# A nanobody against a Beauveria tetratricopeptide repeat protein

A phenylalanine lies among the helices of our target, a tetratricopeptide repeat protein from Beauveria, offering a flat, nonpolar ring to an approaching binder. It shares the site with leucine, isoleucines, tyrosines and several charged side chains.

The target sequence, possibly one domain of the protein: MPYFKMPAYFKKPDYRDWPEEQQLRWCDNQIQLIDAALEAEDYLTALHFCDVALERIGYWPRYSFYIKLLYIYKSRACRCLGRDAEAAVWYKRAKIEYDRENRGE

The starting nanobody: QVQLVESGGGLVQAGGSLRLSCAASGFAFSLFRIAWYRQAPGKEREWVAAISPLGSSIKYADSVKGRFTISRDNAKNTVYLQMNSLKPEDTAVYYCYVEFEGDYWGQGTQVTVSA

Computed backbone of the complex, before any changes:
């Protein structure tokens, strides 16, 4: 009887299998949260939201646009924090992905 | 080869309207925040409005709130500035701006508002 129900920690999040509509809504909501953090000049929170979004979106390879956008947001937040070297790294990542896709890859 | 080309400026009477366009090319337009600035004769260039890549964040300078509307069409690589209830104080050259591997500005479009 104590083992009749599966413990909550056993159930993995099912977001990897979300319908496409739910994936897109979630992405748009994350961008809204990041935009709000940037408007508030809370750049550390903006970076945190970017990292959360990147981890989940990494399971959805169809959303490379959002991944590039999140890299640009990270670059902006880093630059506003005075972390210019780190900002350049994120900007370069976005540019590499953009150039690869526009070369027909 | 980043290009920003403003258009839609002109002479208009106070209380009138104009719609500016900024056509962009040579970069991944939809990934970047776009802004409008303006510069009146003898004054520093000042920020007017900005729009986030997906349009989920839009900001205006206090002097134009309620009168100007920024929008973007990512399919057309174009940003718009609808200017209503124009005042002589709005007379300036209007520039669109993007930070993409540096600061890029258009050549500007003149807006002149007569009393």
């Amino acid at each position: 009887m104590p083992y009749f129900k599966m413990p909550a920690y056993f159930k993995k999040p099912d977001y990897r299998d979300w319908p496409e509509e739910q994936q897109l809504r979630w992405c748009d909501n994350q961008i809204q949260l990041i935009d709000a953090a940037l408007e508030a000049e809370d750049y550390l929170t903006a970076l945190h939201f970017c990292d959360v979004a990147l981890e989940r979106i990494g399971y959805w390879p169809r959303y490379s646009f959002y991944i590039k956008l999140l890299y640009i947001y990270k670059s902006r937040a880093c630059r506003c924090l005075g972390r210019d070297a780190e900002a350049a790294v994120w900007y370069k990542r976005a540019k590499i992905e953009y150039d690869r896709e526009n070369r027909g890859e | 080869q980043v290009q920003l080309v403003e258009s839609g400026g002109g002479l208009v009477q106070a209380g009138g309207s104009l719609r500016l366009s900024c056509a962009a090319s040579g970069f991944a337009f939809s990934l970047f925040r776009i802004a409008w600035y303006r510069q009146a004769p003898g004054k520093e260039r000042e920020w007017v409005a900005a729009i986030s890549p997906l349009g989920s964040s839009i900001k205006y300078a206090d002097s134009v709130k309620g009168r100007f509307t920024i929008s973007r069409d990512n399919a057309k690589n174009t940003v718009y500035l609808q200017m209503n209830s124009l005042k002589p104080e709005d007379t300036a050259v209007y520039y669109c701006y993007v930070e993409f591997e540096g600061d890029y500005w258009g050549q500007g479009t003149q807006v002149t508002v007569s009393a």

All structures here are predictions, and every change in binding is a computer model's assessment of them, with nothing measured. Residues are numbered sequentially along each chain, without an antibody numbering scheme.

At the start, the binder's CDR1 loop covers the target's Phe65 and nearby hydrophobic residues. CDR2 extends from that patch to the target's Asp35 and Glu39, while CDR3 meets its Arg79 and Tyr91. Each round makes one or more swaps in the running best, initially the starting nanobody, and is judged against it. Swaps always name binder residues.

Round 1. Pro53Val + Ile58Arg changes CDR2. The proline rests against the target's Leu69 and Tyr73, while the isoleucine has no lasting contact with the target. Predicted affinity decreases sharply, and both swaps are dropped. The variant cannot be placed reliably on the target. Proline restricts the backbone, so losing it may loosen the loop, although the added arginine could also be responsible.

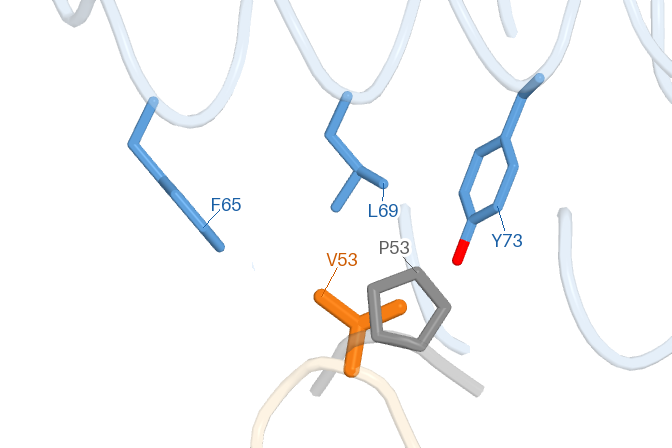
Pro53Val beside the target's Phe65, Leu69 and Tyr73, with the old side chain gray, the new one orange and target residues blue. The close-ups each come from a single predicted structure, whose polar contacts are dashed; only those that persist from model to model count as bonds in the text.

Round 2. Ser57Ala + Glu99Arg alters two polar contacts. Ser57 in CDR2 touches the target's Asp35 and hydrogen-bonds to its Glu39; Glu99 in CDR3 forms a salt bridge with its Arg79. Predicted affinity increases, making this the running best. Ala57 keeps only the Asp35 contact, and Arg99 lies against Arg79 despite their shared positive charge. The backbone of the binder's Phe100 gains a hydrogen bond to Arg79, which may help offset the lost interactions. Neither swap can be credited separately.

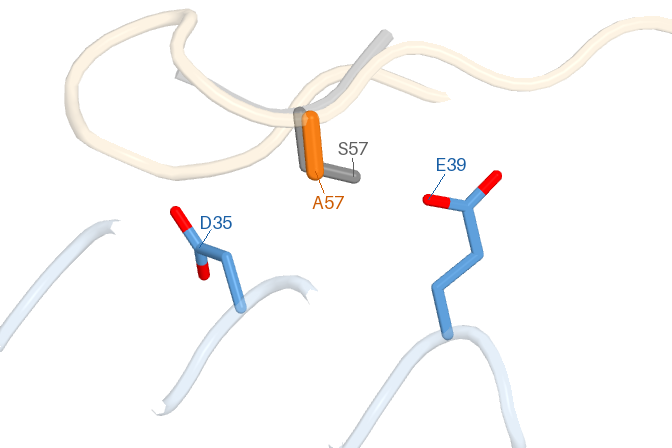
Ser57Ala with the target's Asp35 and Glu39.

Round 3. In Gly55Ser + Glu101Gln, the CDR2 glycine makes no regular contact, and the CDR3 glutamate leans on the target's Tyr91. The pair increases predicted affinity and is carried forward. Ser55 stays clear of the target, Gln101 still meets Tyr91, and the binder's Ser56 regains a contact with the target's Gln32 that it had at the start. A neutral amide may sit more easily against the ring than a charge does, or serine may steady CDR2.

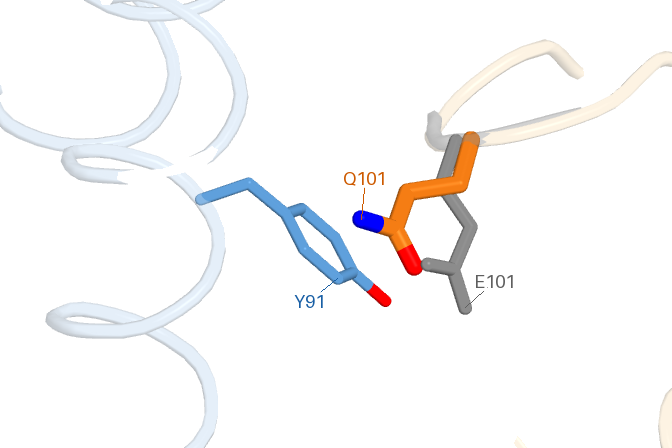
Glu101Gln next to the target's Tyr91.

Round 4. Leu31Asn replaces a CDR1 leucine nestled among the target's Phe65, Lys68, Leu69 and Ile72. The result is a large decrease in predicted affinity, so leucine stays. No dependable binding arrangement emerges. This lone swap is informative: asparagine is close to leucine in size but polar, and burying its amide among largely nonpolar groups probably costs hydrogen bonds to water without replacing them.

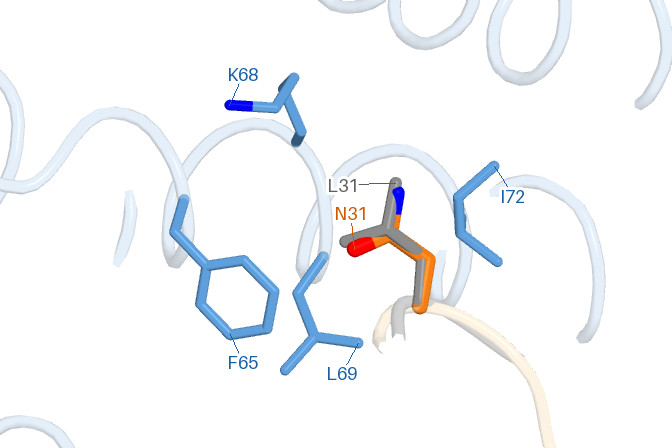
Leu31Asn, laid onto the earlier design's pose, among the target's Phe65, Lys68, Leu69 and Ile72.

Round 5. Next is Ile34Met + Ser56Thr. Ile34 does not engage the target, whereas Ser56 touches the target's Gln32 and hydrogen-bonds to its Asp35. Predicted affinity decreases, and the running best is unchanged. Thr56 preserves both interactions and Met34 remains out of contact, but the binder's Leu31 loses touch with the target's Ile72. Either swap might have nudged CDR1 out of position.

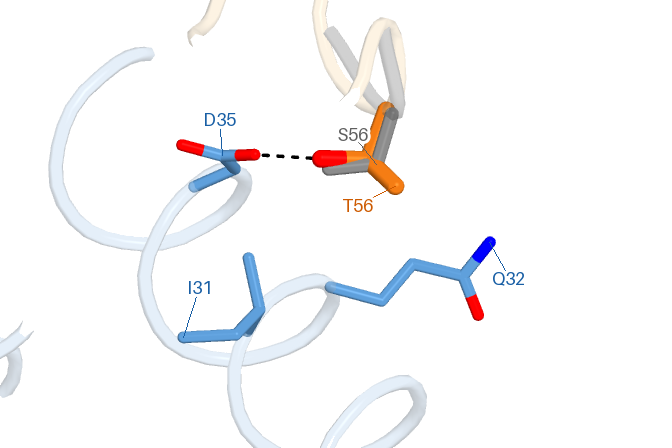
Ser56Thr near the target's Ile31, Gln32 and Asp35.

Round 6. Leu31Ile + Phe32Leu changes neighbors in CDR1. Leu31 occupies the patch around the target's Phe65, and Phe32 spans the target's Ile72 and Tyr91. Predicted affinity decreases steeply, and the pair is discarded. The model finds no convincing placement. Both replacements are hydrophobic, so shape may matter: isoleucine branches nearer the backbone than leucine, and leucine lacks phenylalanine's broad face.

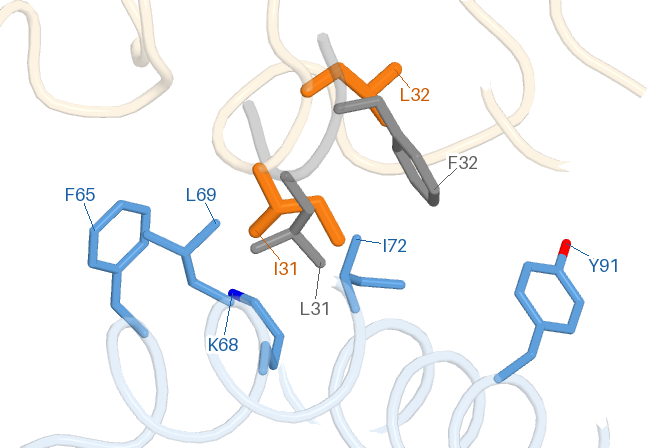
Leu31Ile + Phe32Leu with the target's Phe65, Lys68, Leu69, Ile72 and Tyr91.

Round 7. Ser30Met + Pro53Met brings in two long, flexible side chains. Ser30 currently touches the target's Phe65, and Pro53 its Leu69 and Tyr73. A large decrease in predicted affinity rules the pair out. The binder's position becomes uncertain. As in round 1, the loss of proline's compact ring is a plausible cause, but again a second swap clouds the inference.

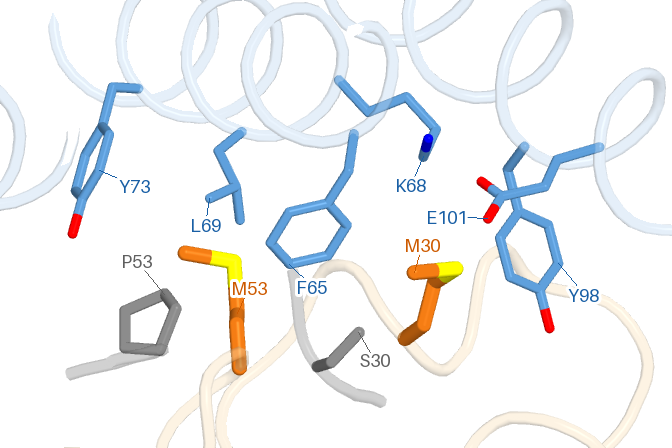
Ser30Met + Pro53Met with the target's Phe65, Lys68, Leu69, Tyr73, Tyr98 and Glu101.

Round 8. Ala28Val + Ser52Phe enlarges two small residues. Ala28 sits against the target's Tyr98, and Ser52 hydrogen-bonds to its Asp35. Here predicted affinity decreases greatly, and neither swap is kept. There is no trustworthy structure from which to read contacts. Phenylalanine cannot replace a hydroxyl's bond to a carboxylate, and either larger side chain could crowd the interface.

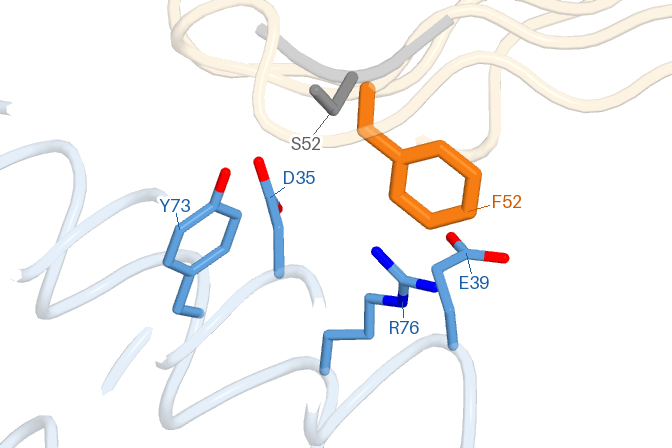
Ser52Phe, laid onto the earlier design's pose, near the target's Asp35, Glu39, Tyr73 and Arg76.

Round 9. Phe32Leu + Arg33Phe moves the aromatic ring one place along CDR1. Phe32 contacts the target's Ile72 and Tyr91, while Arg33 lies near the target's Arg76, another positive charge. Predicted affinity decreases heavily, leaving the running best in place. The complex is not reliably modelled. Any relief from charge repulsion seems outweighed, perhaps by losing the ring at 32 or by a poor fit at 33.

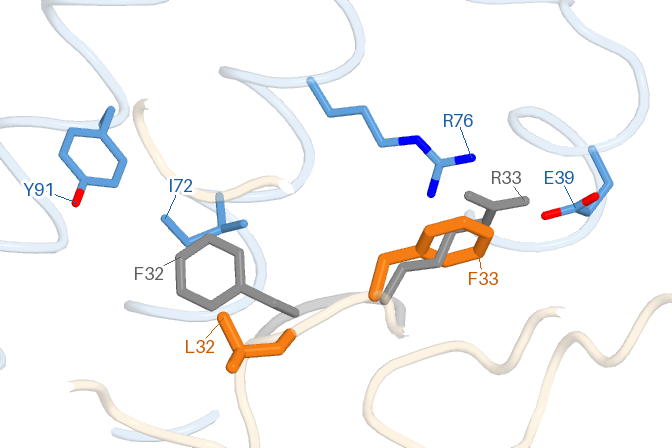
Phe32Leu + Arg33Phe, laid onto the earlier design's pose, with the target's Glu39, Ile72, Arg76 and Tyr91.

Round 10. Leu31Ile + Gln101Arg changes the leucine in the target's Phe65 patch and the glutamine against its Tyr91. The decrease in predicted affinity is large, and both originals remain. Again the binder has no clear placement. Isoleucine at 31 also appeared in round 6, which casts suspicion on its shape, but a long, charged arginine at 101 could be just as disruptive.

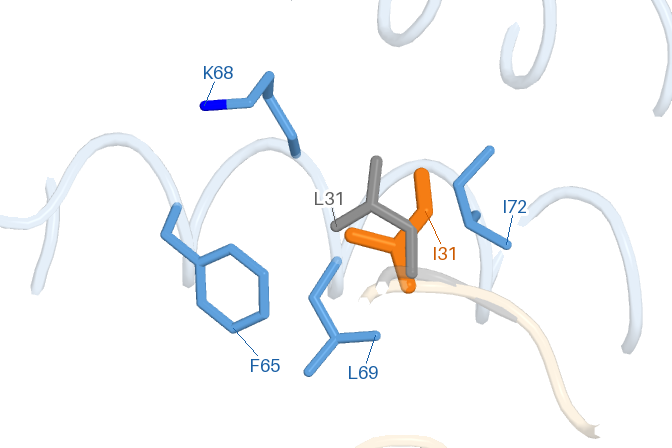
Leu31Ile, laid onto the earlier design's pose, with the target's Phe65, Lys68, Leu69 and Ile72.

Round 11. Ser30Ile + Phe100Trp adds bulk at both positions. Ser30 meets the target's Phe65, and Phe100 its Tyr91. Predicted affinity decreases markedly, so the variant is set aside. Ile30 and Trp100 keep those same partners, and the contacts do not explain the loss. One or both may simply be too large to sit comfortably.

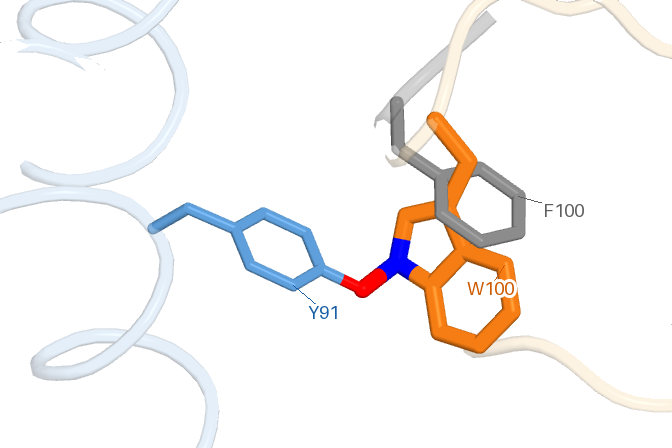
Phe100Trp beside the target's Tyr91.

Round 12. Phe32Tyr + Ser56Gly adds one hydroxyl and removes another. Phe32 lies against the target's Ile72 and Tyr91; Ser56 touches its Gln32 and bonds to its Asp35. This combination strongly decreases predicted affinity and is not retained. How it would sit on the target is unresolved. Glycine has no side chain to offer Asp35, and tyrosine may push a polar group into nonpolar surroundings.

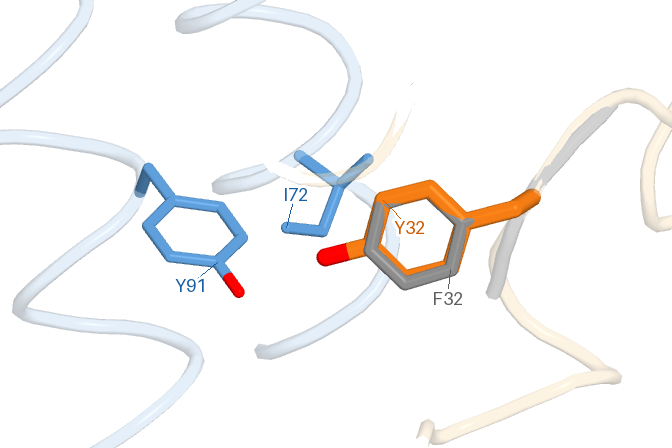
Phe32Tyr, laid onto the earlier design's pose, with the target's Ile72 and Tyr91.

Round 13. Gln101Thr alone shortens the side chain resting on the target's Tyr91. Predicted affinity decreases by a wide margin, so glutamine stays. The model cannot settle on a bound arrangement. Both residues are neutral and polar, which suggests that reach or shape matters here: threonine is short and branches right beside the backbone.

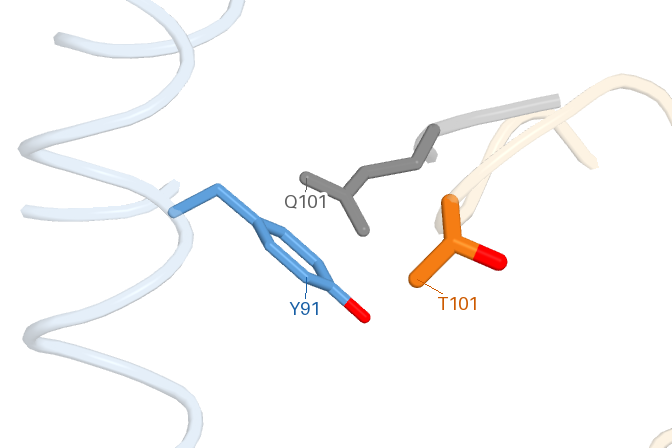
Gln101Thr, laid onto the earlier design's pose, beside the target's Tyr91.

Round 14. Ser56His + Gln101Val replaces the serine at the target's Gln32 and Asp35, along with the glutamine at its Tyr91. Predicted affinity decreases substantially, and the running best stands. No credible docking is found. Valine resembles threonine in shape and may share its drawback, while histidine may be too bulky for serine's place.

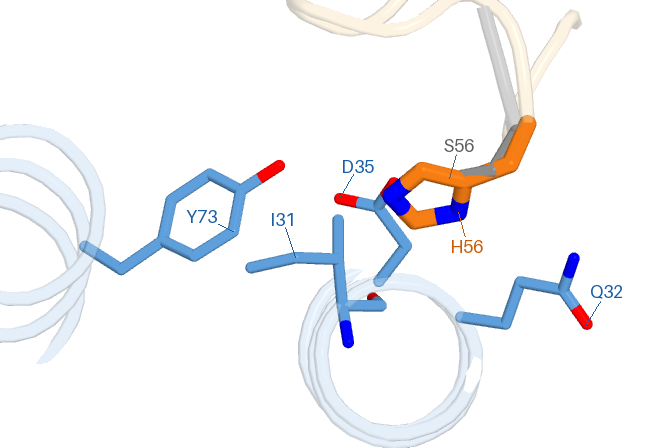
Ser56His, laid onto the earlier design's pose, near the target's Ile31, Gln32, Asp35 and Tyr73.

Round 15. Phe100Ile exchanges the CDR3 ring touching the target's Tyr91 for a branched aliphatic side chain. Predicted affinity increases, and this becomes the running best. Ile100 still contacts Tyr91, while the binder's Phe32 no longer does. The gain belongs to this one swap. Taken with round 11, it suggests that a smaller hydrophobic residue fits here better than an aromatic one.

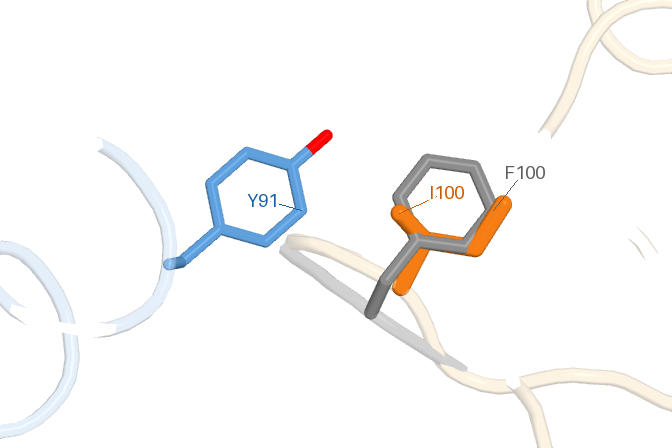
Phe100Ile against the target's Tyr91.

Round 16. Leu31Phe + Ser52Asn enlarges the leucine in the target's Phe65 patch and the serine bonded to its Asp35. A steep decrease in predicted affinity follows, and neither is adopted. The variant's placement is unreliable. A rigid ring may overfill the space at 31, or asparagine may fail to reproduce serine's hydrogen-bond geometry.

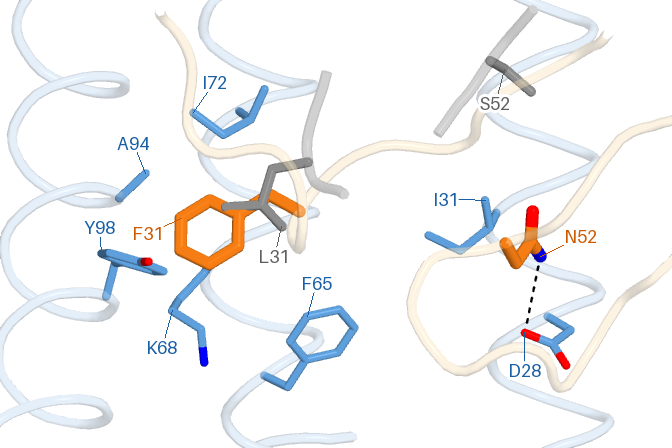
Leu31Phe + Ser52Asn with the target's Asp28, Ile31, Phe65, Lys68, Ile72, Ala94 and Tyr98.

The overall best is the design from round 15, carrying Gly55Ser + Ser57Ala + Glu99Arg + Phe100Ile + Glu101Gln. Its predicted affinity is far higher than the starting nanobody's, and its interface is modelled with confidence.

The final sequence: QVQLVESGGGLVQAGGSLRLSCAASGFAFSLFRIAWYRQAPGKEREWVAAISPLSSAIKYADSVKGRFTISRDNAKNTVYLQMNSLKPEDTAVYYCYVRIQGDYWGQGTQVTVSA

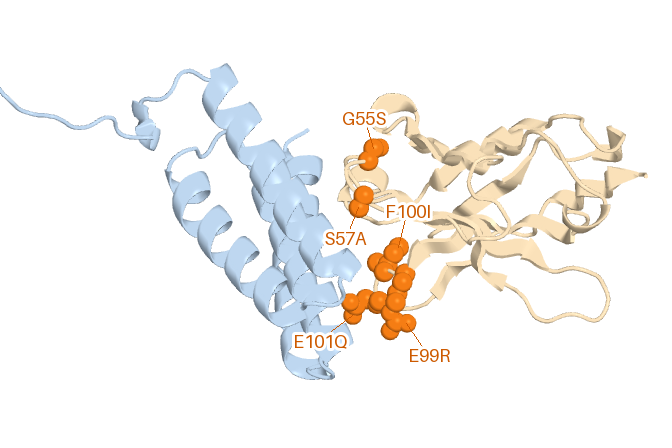
The whole final complex, with the target pale blue, the binder pale orange and side chains that differ from the start as orange spheres.

What does this target want from a binder? The predictions favor closely fitted hydrophobic side chains over the target's Phe65, Leu69, Ile72 and Tyr73. The binder supplies Leu31, Phe32, Pro53 and Leu54, the last never varied. The evidence is clearest for avoiding a polar residue at 31. Other replacements at 31, 32 and 53 also fare badly, but only in pairs.

Beside the target's Asp35, the predictions favor small hydrogen-bond donors, the binder's Ser52 and Ser56. Its Ala28 and Ser30 also stay small, against the target's Tyr98 and Phe65. The starting hydrogen bond from position 57 and salt bridge from position 99 appear dispensable, at least when exchanged together for alanine and arginine.

At the target's Tyr91, the predictions favor a moderately sized hydrophobic residue at binder position 100 and a neutral, unbranched reach at 101, as isoleucine and glutamine provide. They argue against a short, branched side chain at 101 and, more tentatively, against extra bulk at the small positions around the hydrophobic patch.